Mutating an antibody Fv against a DUF465 domain-containing protein from Pannonibacter

Target, the Pannonibacter DUF465 domain-containing protein: MHQKLVALRVRHAILDAKIEREARRPHTDTIRLTALKKLRLRLKEQITQVEREFFRKEPRGNGMVRA

Starting Fv, numbered sequentially along each chain: VH: QVQLQQSGAEVKKPGESLKISCKGSGYSFTDNAIGWVRQMPGKGLEWMGIILLRSNLKRYSPSFQGQVTISADKSISTAYMQWSSLKASDTAMYYCARITLAVSLSGGKPTVSFEEIWGQGTMVTVSS VL: DIQMTQSPSTLSASVGDRVTITCRASQSISNELAWYQQKPGKAPKLLIYQASNLQSGVPSRFSGSESGTEFTLTISSLQPDDFATYYCQQEYSFPFTFGQGTKLEIK

A model of the two together, with the target as the first chain:
Amino acid sequence: MHQKLVALRVRHAILDAKIEREARRPHTDTIRLTALKKLRLRLKEQITQVEREFFRKEPRGNGMVRA
Amino acid sequence: QVQLQQSGAEVKKPGESLKISCKGSGYSFTDNAIGWVRQMPGKGLEWMGIILLRSNLKRYSPSFQGQVTISADKSISTAYMQWSSLKASDTAMYYCARITLAVSLSGGKPTVSFEEIWGQGTMVTVSS
Amino acid sequence: DIQMTQSPSTLSASVGDRVTITCRASQSISNELAWYQQKPGKAPKLLIYQASNLQSGVPSRFSGSESGTEFTLTISSLQPDDFATYYCQQEYSFPFTFGQGTKLEIK
Repeated sequence: MHQKLVALRVRHAILDAKIEREARRPHTDTIRLTALKKLRLRLKEQITQVEREFFRKEPRGNGMVRA
Repeated sequence: QVQLQQSGAEVKKPGESLKISCKGSGYSFTDNAIGWVRQMPGKGLEWMGIILLRSNLKRYSPSFQGQVTISADKSISTAYMQWSSLKASDTAMYYCARITLAVSLSGGKPTVSFEEIWGQGTMVTVSS
Repeated sequence: DIQMTQSPSTLSASVGDRVTITCRASQSISNELAWYQQKPGKAPKLLIYQASNLQSGVPSRFSGSESGTEFTLTISSLQPDDFATYYCQQEYSFPFTFGQGTKLEIK
């Protein structure tokens, strides 16, 4: 499970960089930017789901808090 | 177009240090990751590790953790792999690959997959 | 680590043949599998991503499919340029492990 988080976080980091680059263009391609943001949301949901599954396997009270 | 240029072939003796390079051109270097793959003579491909260029985050495959060092110099768009003390078993071809994401808009549901652009390889030969 | 088991290790075939190479994952990897072609002395070339999507510039005779944890690369009509070694790679979980390879030889 931890190794799946690494794989997802690699994808998320690369996608963040692409979103930042697209957003900084003088004439942003809003269709592409919207598509990239939808993909980032899906990756974040996958990361959250895997994190929830990881925490189910650990005793409650490890102190992790989400923003 | 995007290209990765790797440093030239190396002939070394056991115990020597080595740093090989992988230089990107054409596109933003820091928006991507660089992966490293080993191929021993006559053998298959082995994933060694990855570096995320924007954050400098590194991850090594367990069998390579502690065996090599991955690094990058963003100012010259170059990633590196280093050995502090080479062994004969380090004889192999070493590839770098630029890892980015391909985005597909088909079907109204965007998808993403890894897209990899490979360097030409650096042959490292370690013999006494 | 997720183990990727390719079969066969070596495959002999003639021009025009339909060939199938199989890769099995040791656990579920969703559709996060790529197929590569490698010729001697050259870097691997991506053929298929996400199990079934053809990379730009790759001939349509190449196709990929999945069933559970089994993944298949098919070449519908083998051409002389297709004699090479083929690798699967899972991209689901780090490290992104490769299969051991399948050498496709001229019969």

Every structure, and every gain, loss or tie reported here, is a computed estimate rather than a measurement.

Mutant 1. Is VH I50G (CDR-H2) with VL F94Y (CDR-L3) deleterious to binding?

Result: Yes, it is predicted to be deleterious. Neither this mutant nor the starting Fv docks reliably, so contacts cannot explain why. The starting Fv remains the working design.

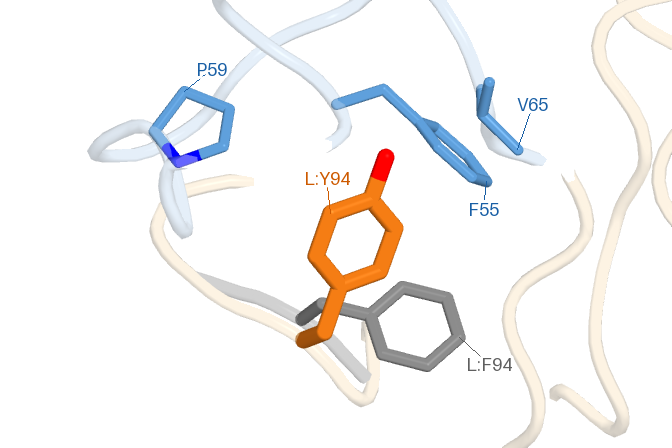
VL F94Y near target F55, P59 and V65, with the old binder laid onto the new pose; old side chains are gray, new ones orange and target residues blue. These views use one predicted model apiece and draw its polar contacts as dashes; the text goes by what most predictions agree on, which may be fewer bonds.

Mutant 2. Are VH D31E, R54S and F114Q, one in each heavy-chain CDR, an upgrade?

Result: No, a predicted downgrade. The binding position is still uncertain, leaving no contacts to interpret.

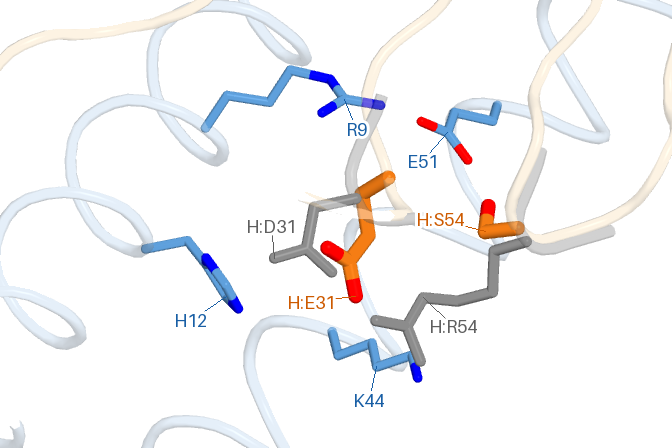
VH D31E and R54S near target R9, H12, K44 and E51, with the old binder laid onto the new pose.

Mutant 3. Assess whether VH R59N, in CDR-H2, damages binding.

Result: It doesn't; predicted binding improves greatly. A well-defined complex appears, with VH N59 against target V6. A short, neutral amide may fit this helical surface better than a long, positive arginine. This becomes the working design.

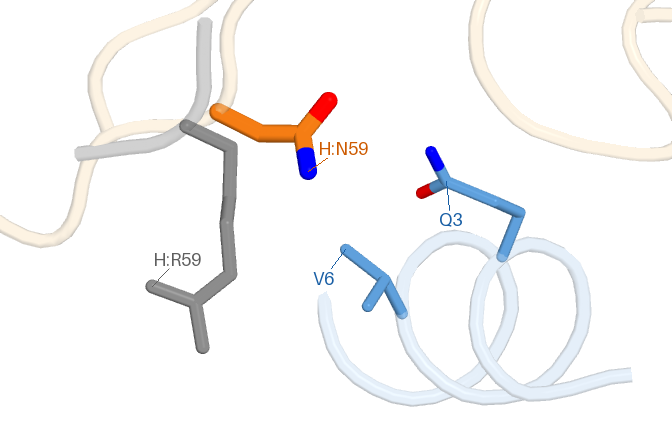
VH R59N with target Q3 and V6.

Mutant 4. Is combining VH L52Y, VH T111D and VL F94L deleterious?

Result: Yes, severely, by prediction, and the docking becomes unreliable. Previously VH L52 rested on target A13, VH T111 grazed target L39, and VL F94 covered target Q3, V6, A7 and V10. Added bulk, a charge beside leucine or the missing ring could each be responsible.

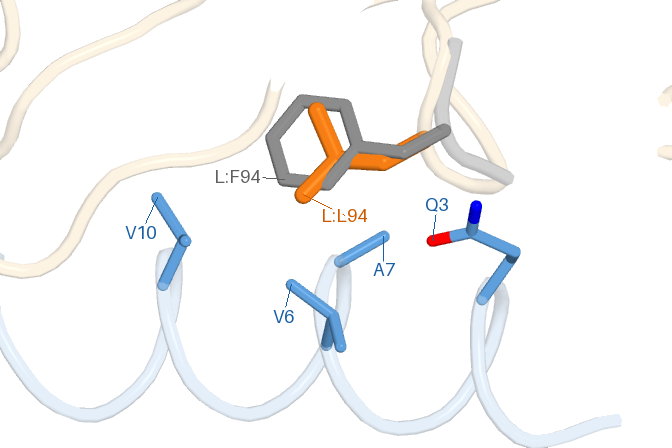
VL F94L laid onto the earlier design's pose, with target Q3, V6, A7 and V10.

Mutant 5. Are VH A33F, VH R54F and VL S93H an upgrade?

Result: No, a large predicted downgrade, with no dependable pose. In the working design, VH A33 brushes target I14, VH R54 lies on target A17 and forms a salt bridge with target E20, and VL S93 hydrogen-bonds to the target K4 backbone. The rings remove that charge pair and may crowd the smaller sites.

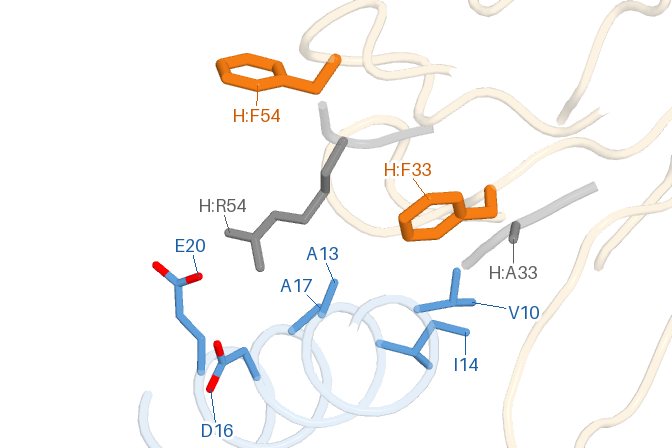
VH R54F and A33F with target V10, A13, I14, D16, A17 and E20.

Mutant 6. Assess whether VL F96Y, in CDR-L3, damages binding.

Result: It does; predicted binding suffers badly and the pose becomes uncertain. VL F96 sits against target A7. Tyrosine adds only a hydroxyl, which suggests that this nonpolar contact lacks room or a hydrogen-bond partner for it.

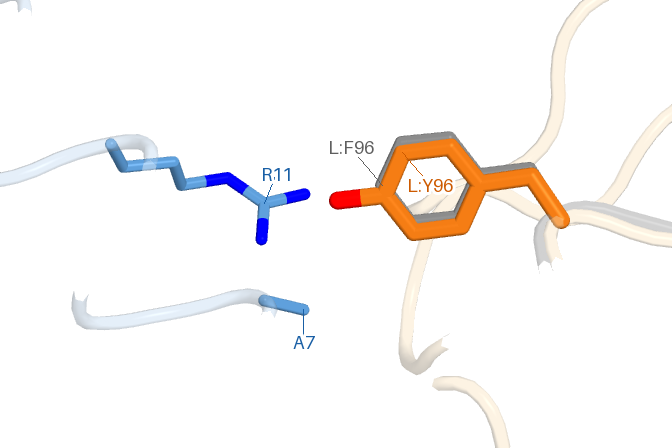
VL F96Y laid onto the earlier design's pose, with target A7 and R11.

Mutant 7. Is combining VH L57F, VH V103G and VL E32Y deleterious?

Result: No, it is predicted to be advantageous. VH F57 reaches target V6 and V10, where leucine made no lasting contact. VL Y32 trades a salt bridge with target R11 for packing against it and a hydrogen bond to target Q46. VH G103 gives up valine's contact with target L36.

Elsewhere, VH N32 and VL Y92 gain hydrogen bonds to target K18 and K4, respectively, while VH L101 leaves target R11 and I14. The new rings plausibly help, though neither is tested alone. All three mutations enter the working design.

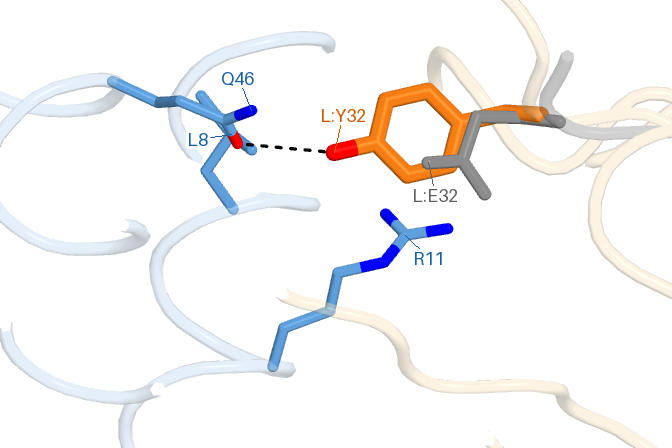
VL E32Y with target L8, R11 and Q46.

Mutant 8. Is VH F114Y with VL E91T an upgrade?

Result: No, a predicted downgrade. VH Y114 loses phenylalanine's packing on target R11, and VH V112 also leaves that arginine. VL T91 keeps the backbone hydrogen bond to it and adds another, but lacks glutamate's charge. Looser packing or weaker attraction may outweigh the gain.

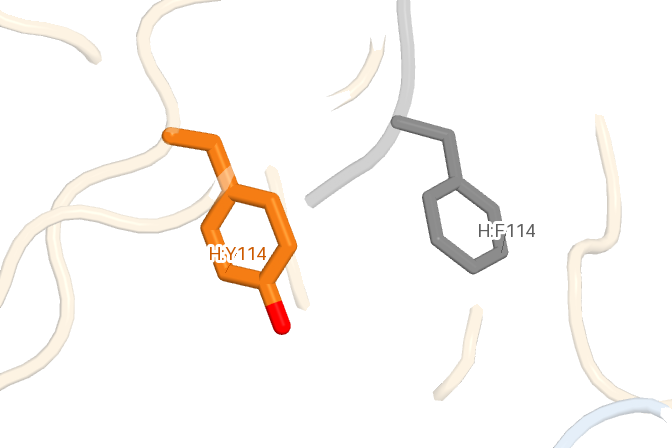
VH F114Y, with the old binder laid onto the new pose and no target residue close enough to draw.

Mutant 9. Assess whether VH T100V with VL Y92L and F94L damages binding.

Result: It does; predicted binding falls sharply. VH V100 cannot make threonine's hydrogen bond to target K18, and VH N32 loses its bond too. VL L92 still touches target K4 but no longer hydrogen-bonds to it. VL L94 keeps target V6 and A7 but misses Q3 and V10. Any of these losses could contribute.

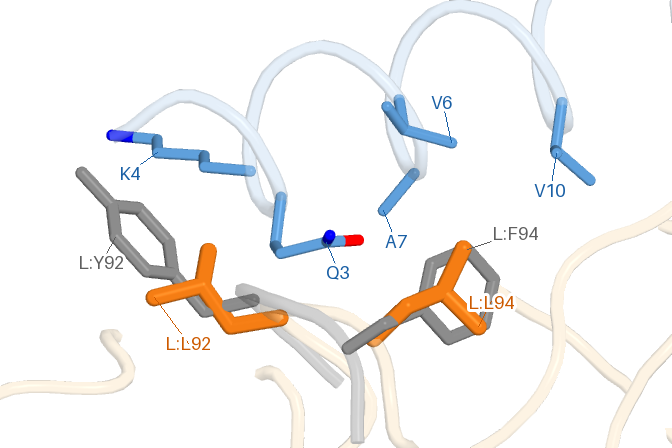
VL F94L and Y92L with target Q3, K4, V6, A7 and V10.

Mutant 10. Is VH N32M, in CDR-H1, deleterious?

Result: Yes, it is predicted to be deleterious. Asparagine hydrogen-bonds to target K18, whereas methionine finds no stable partner. VH T100 and L101 also let go of that lysine, so the amide may help organize the loops around it.

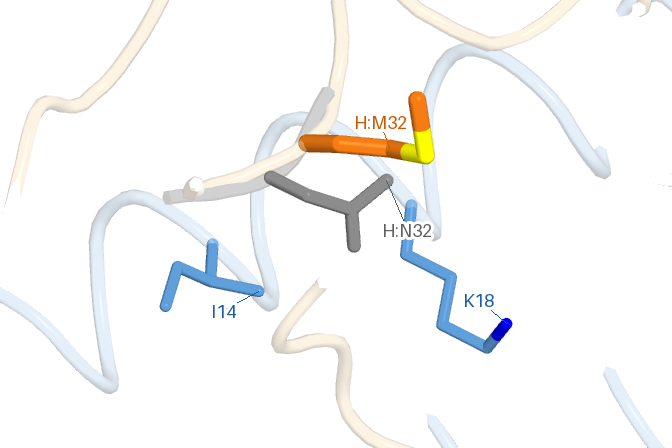
VH N32M with target I14 and K18.

Mutant 11. Are VH T100G and E115S, both in CDR-H3, an upgrade?

Result: Yes, a predicted upgrade. VH G100 merely skims target I14 and K18, so threonine's hydrogen bond to K18 is dispensable here. VH position 115 makes no lasting contact before or after. However, VH V112 gains a backbone hydrogen bond to target R11 and packs on target I14 and L15, while VH L101 leaves L15. Either mutation may let the loop settle differently. The working design takes both.

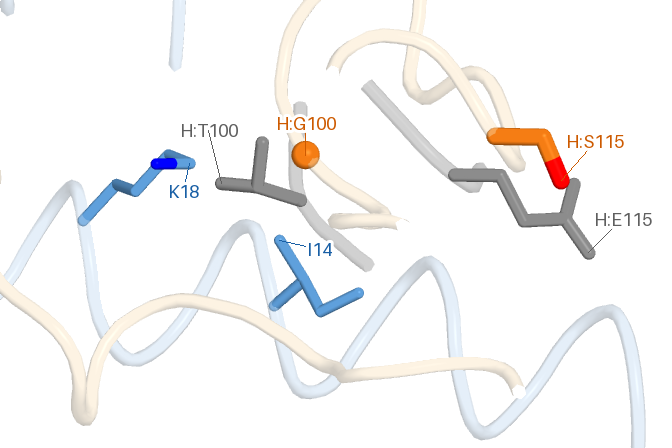
VH T100G and E115S with target I14 and K18.

Mutant 12. Assess whether VH S28G with VH F114L damages binding.

Result: It doesn't; predicted binding is about the same. VH G28 loses serine's hydrogen bond to target R21, and VH L114 drops an already faint contact with target R11. VH D31 gains a salt bridge and a backbone hydrogen bond to target K18, perhaps compensating. The working design is unchanged.

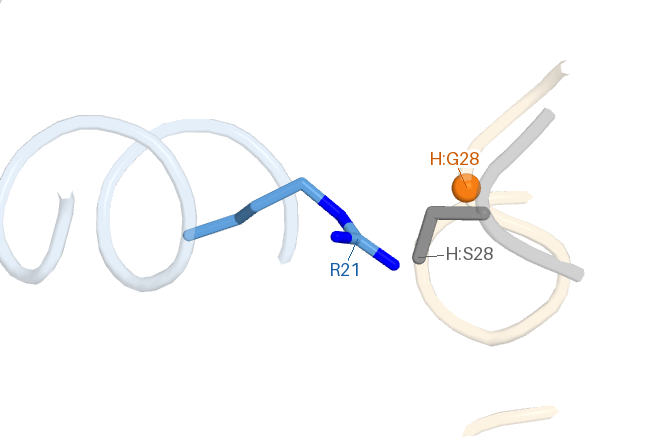
VH S28G with target R21.

Mutant 13. Is VH A33E with VH R54G deleterious?

Result: Yes, strongly, by prediction. VH E33 presses a charged side chain against nonpolar target I14, which alanine only grazed. VH G54 abandons target A17 and the salt bridge to target E20, and VH S28 loses target R21. Both mutations are plausible causes.

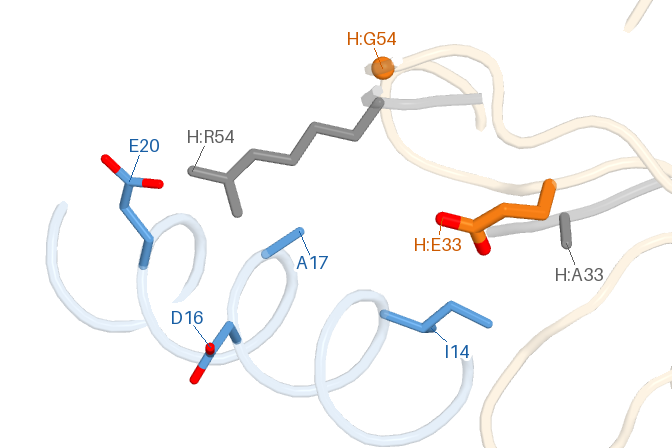
VH R54G and A33E with target I14, D16, A17 and E20.

Mutant 14. Are VH N32K and A33P, neighbors in CDR-H1, an upgrade?

Result: No, a steep predicted downgrade. VH K32 loses the hydrogen bond to target K18 and may repel it. VH P33 packs on target I14, but VH L52 leaves that residue and VH V112 loses its backbone bond to target R11. Proline may be distorting the loop.

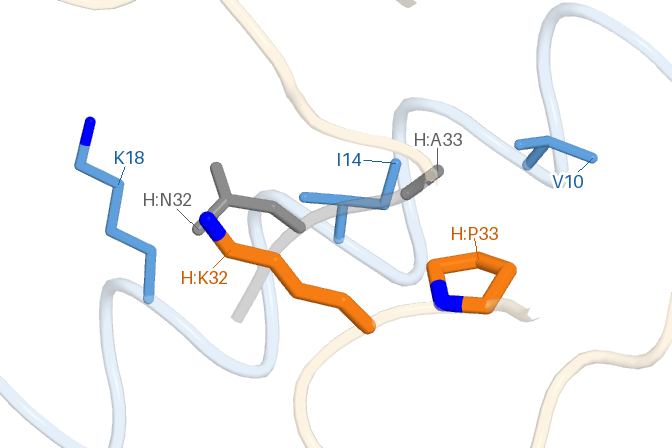
VH N32K and A33P with target V10, I14 and K18.

Mutant 15. Assess whether VH A33L with VH L101E damages binding.

Result: It does; predicted binding suffers heavily and no reliable pose remains. VH L101 packed on target K18. Glutamate might pair with that lysine, but it would sit near several target leucines. VH L33 may also be too large beside target I14.

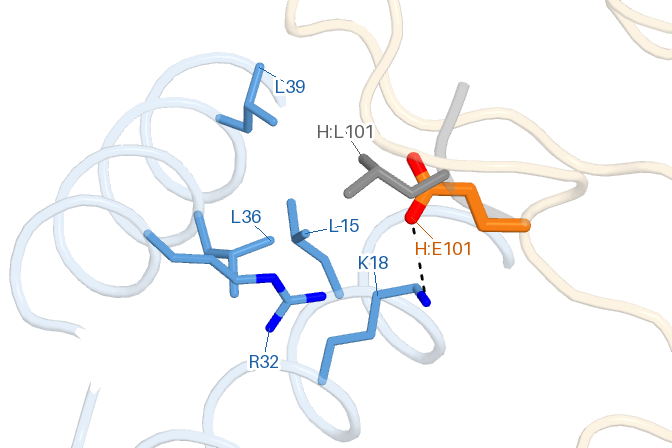
VH L101E with target L15, K18, R32, L36 and L39.

Mutant 16. Is VH L101W with VL F94L deleterious?

Result: Yes, the predicted loss is large. VH W101 extends from target K18 to L15 and L36, but VH L105 loses target A35 and L36, and VH P110 loses target L39. VL L94 again misses target Q3 and V10. Tryptophan may push its own loop away, though its effect cannot be separated from that of the VL mutation.

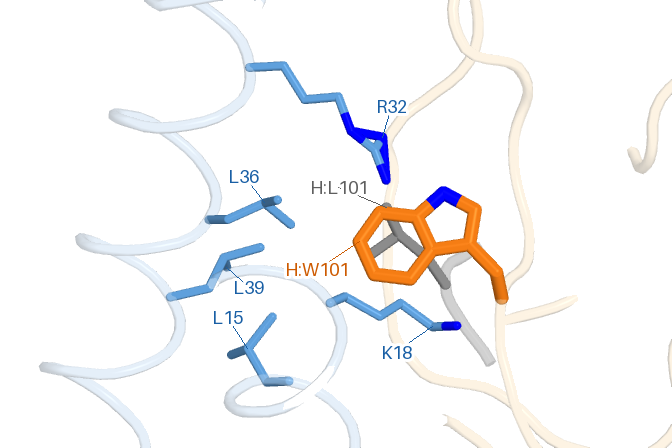
VH L101W with target L15, K18, R32, L36 and L39.

Mutant 17. Is VH L101F, in CDR-H3, an upgrade?

Result: No, a predicted downgrade. Phenylalanine keeps target K18 and adds target L15, L36 and L39, so the contacts do not explain the loss. Touching more of the target need not mean fitting it better.

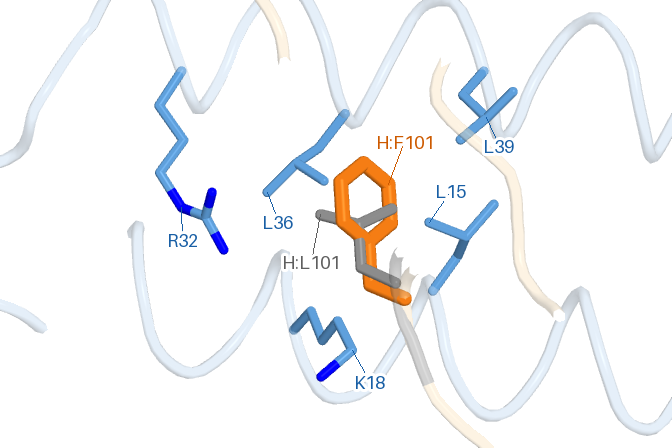
VH L101F with target L15, K18, R32, L36 and L39.

The best design overall is mutant 11, carrying VH L57F, R59N, T100G, V103G and E115S with VL E32Y. It has a confidently modelled interface and is predicted to bind far better than the starting Fv.

Final sequence: VH: QVQLQQSGAEVKKPGESLKISCKGSGYSFTDNAIGWVRQMPGKGLEWMGIILLRSNFKNYSPSFQGQVTISADKSISTAYMQWSSLKASDTAMYYCARIGLAGSLSGGKPTVSFSEIWGQGTMVTVSS VL: DIQMTQSPSTLSASVGDRVTITCRASQSISNYLAWYQQKPGKAPKLLIYQASNLQSGVPSRFSGSESGTEFTLTISSLQPDDFATYYCQQEYSFPFTFGQGTKLEIK

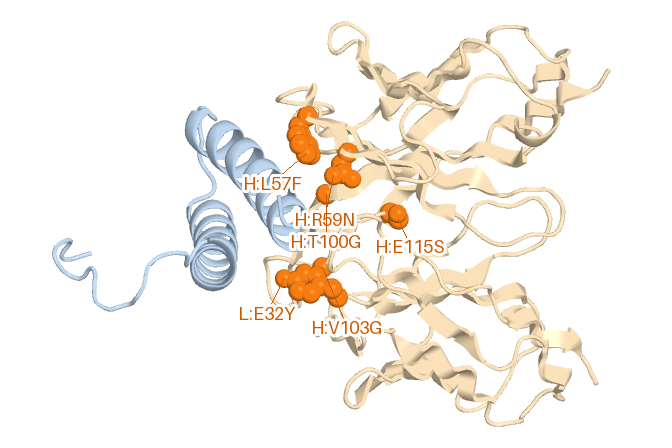
The final complex, with the target pale blue, the binder pale orange and side chains that differ from the start as orange spheres.

Against this helical target, the predictions favor aromatic rings over target V6, A7 and V10, supplied by VH F57, VL F94 and VL F96, with neutral VH N59 hydrogen-bonding to target Q3. They favor aliphatic side chains at VH L52 and V112 around target I14, and at VH L105 and P110 along target A35, L36 and L39. Glycine at VH 100 and 103 accompanies predicted gains.

The target's charged residues find polar partners. Target K4 hydrogen-bonds with VL Y92 and S93, and target K18 with VH N32. Target R11 forms a salt bridge with VL E91 and packs against VL Y32 and VH V112. Target E20 pairs with VH R54, and target R21 with VH D31.

The clearest things to avoid, each tested alone, are arginine at VH 59, tyrosine at VL 96, methionine at VH 32 and phenylalanine at VH 101. The predictions also disfavor enlarging VH A33 or replacing VL F94 or VH R54, although those mutations appear only in combination with others.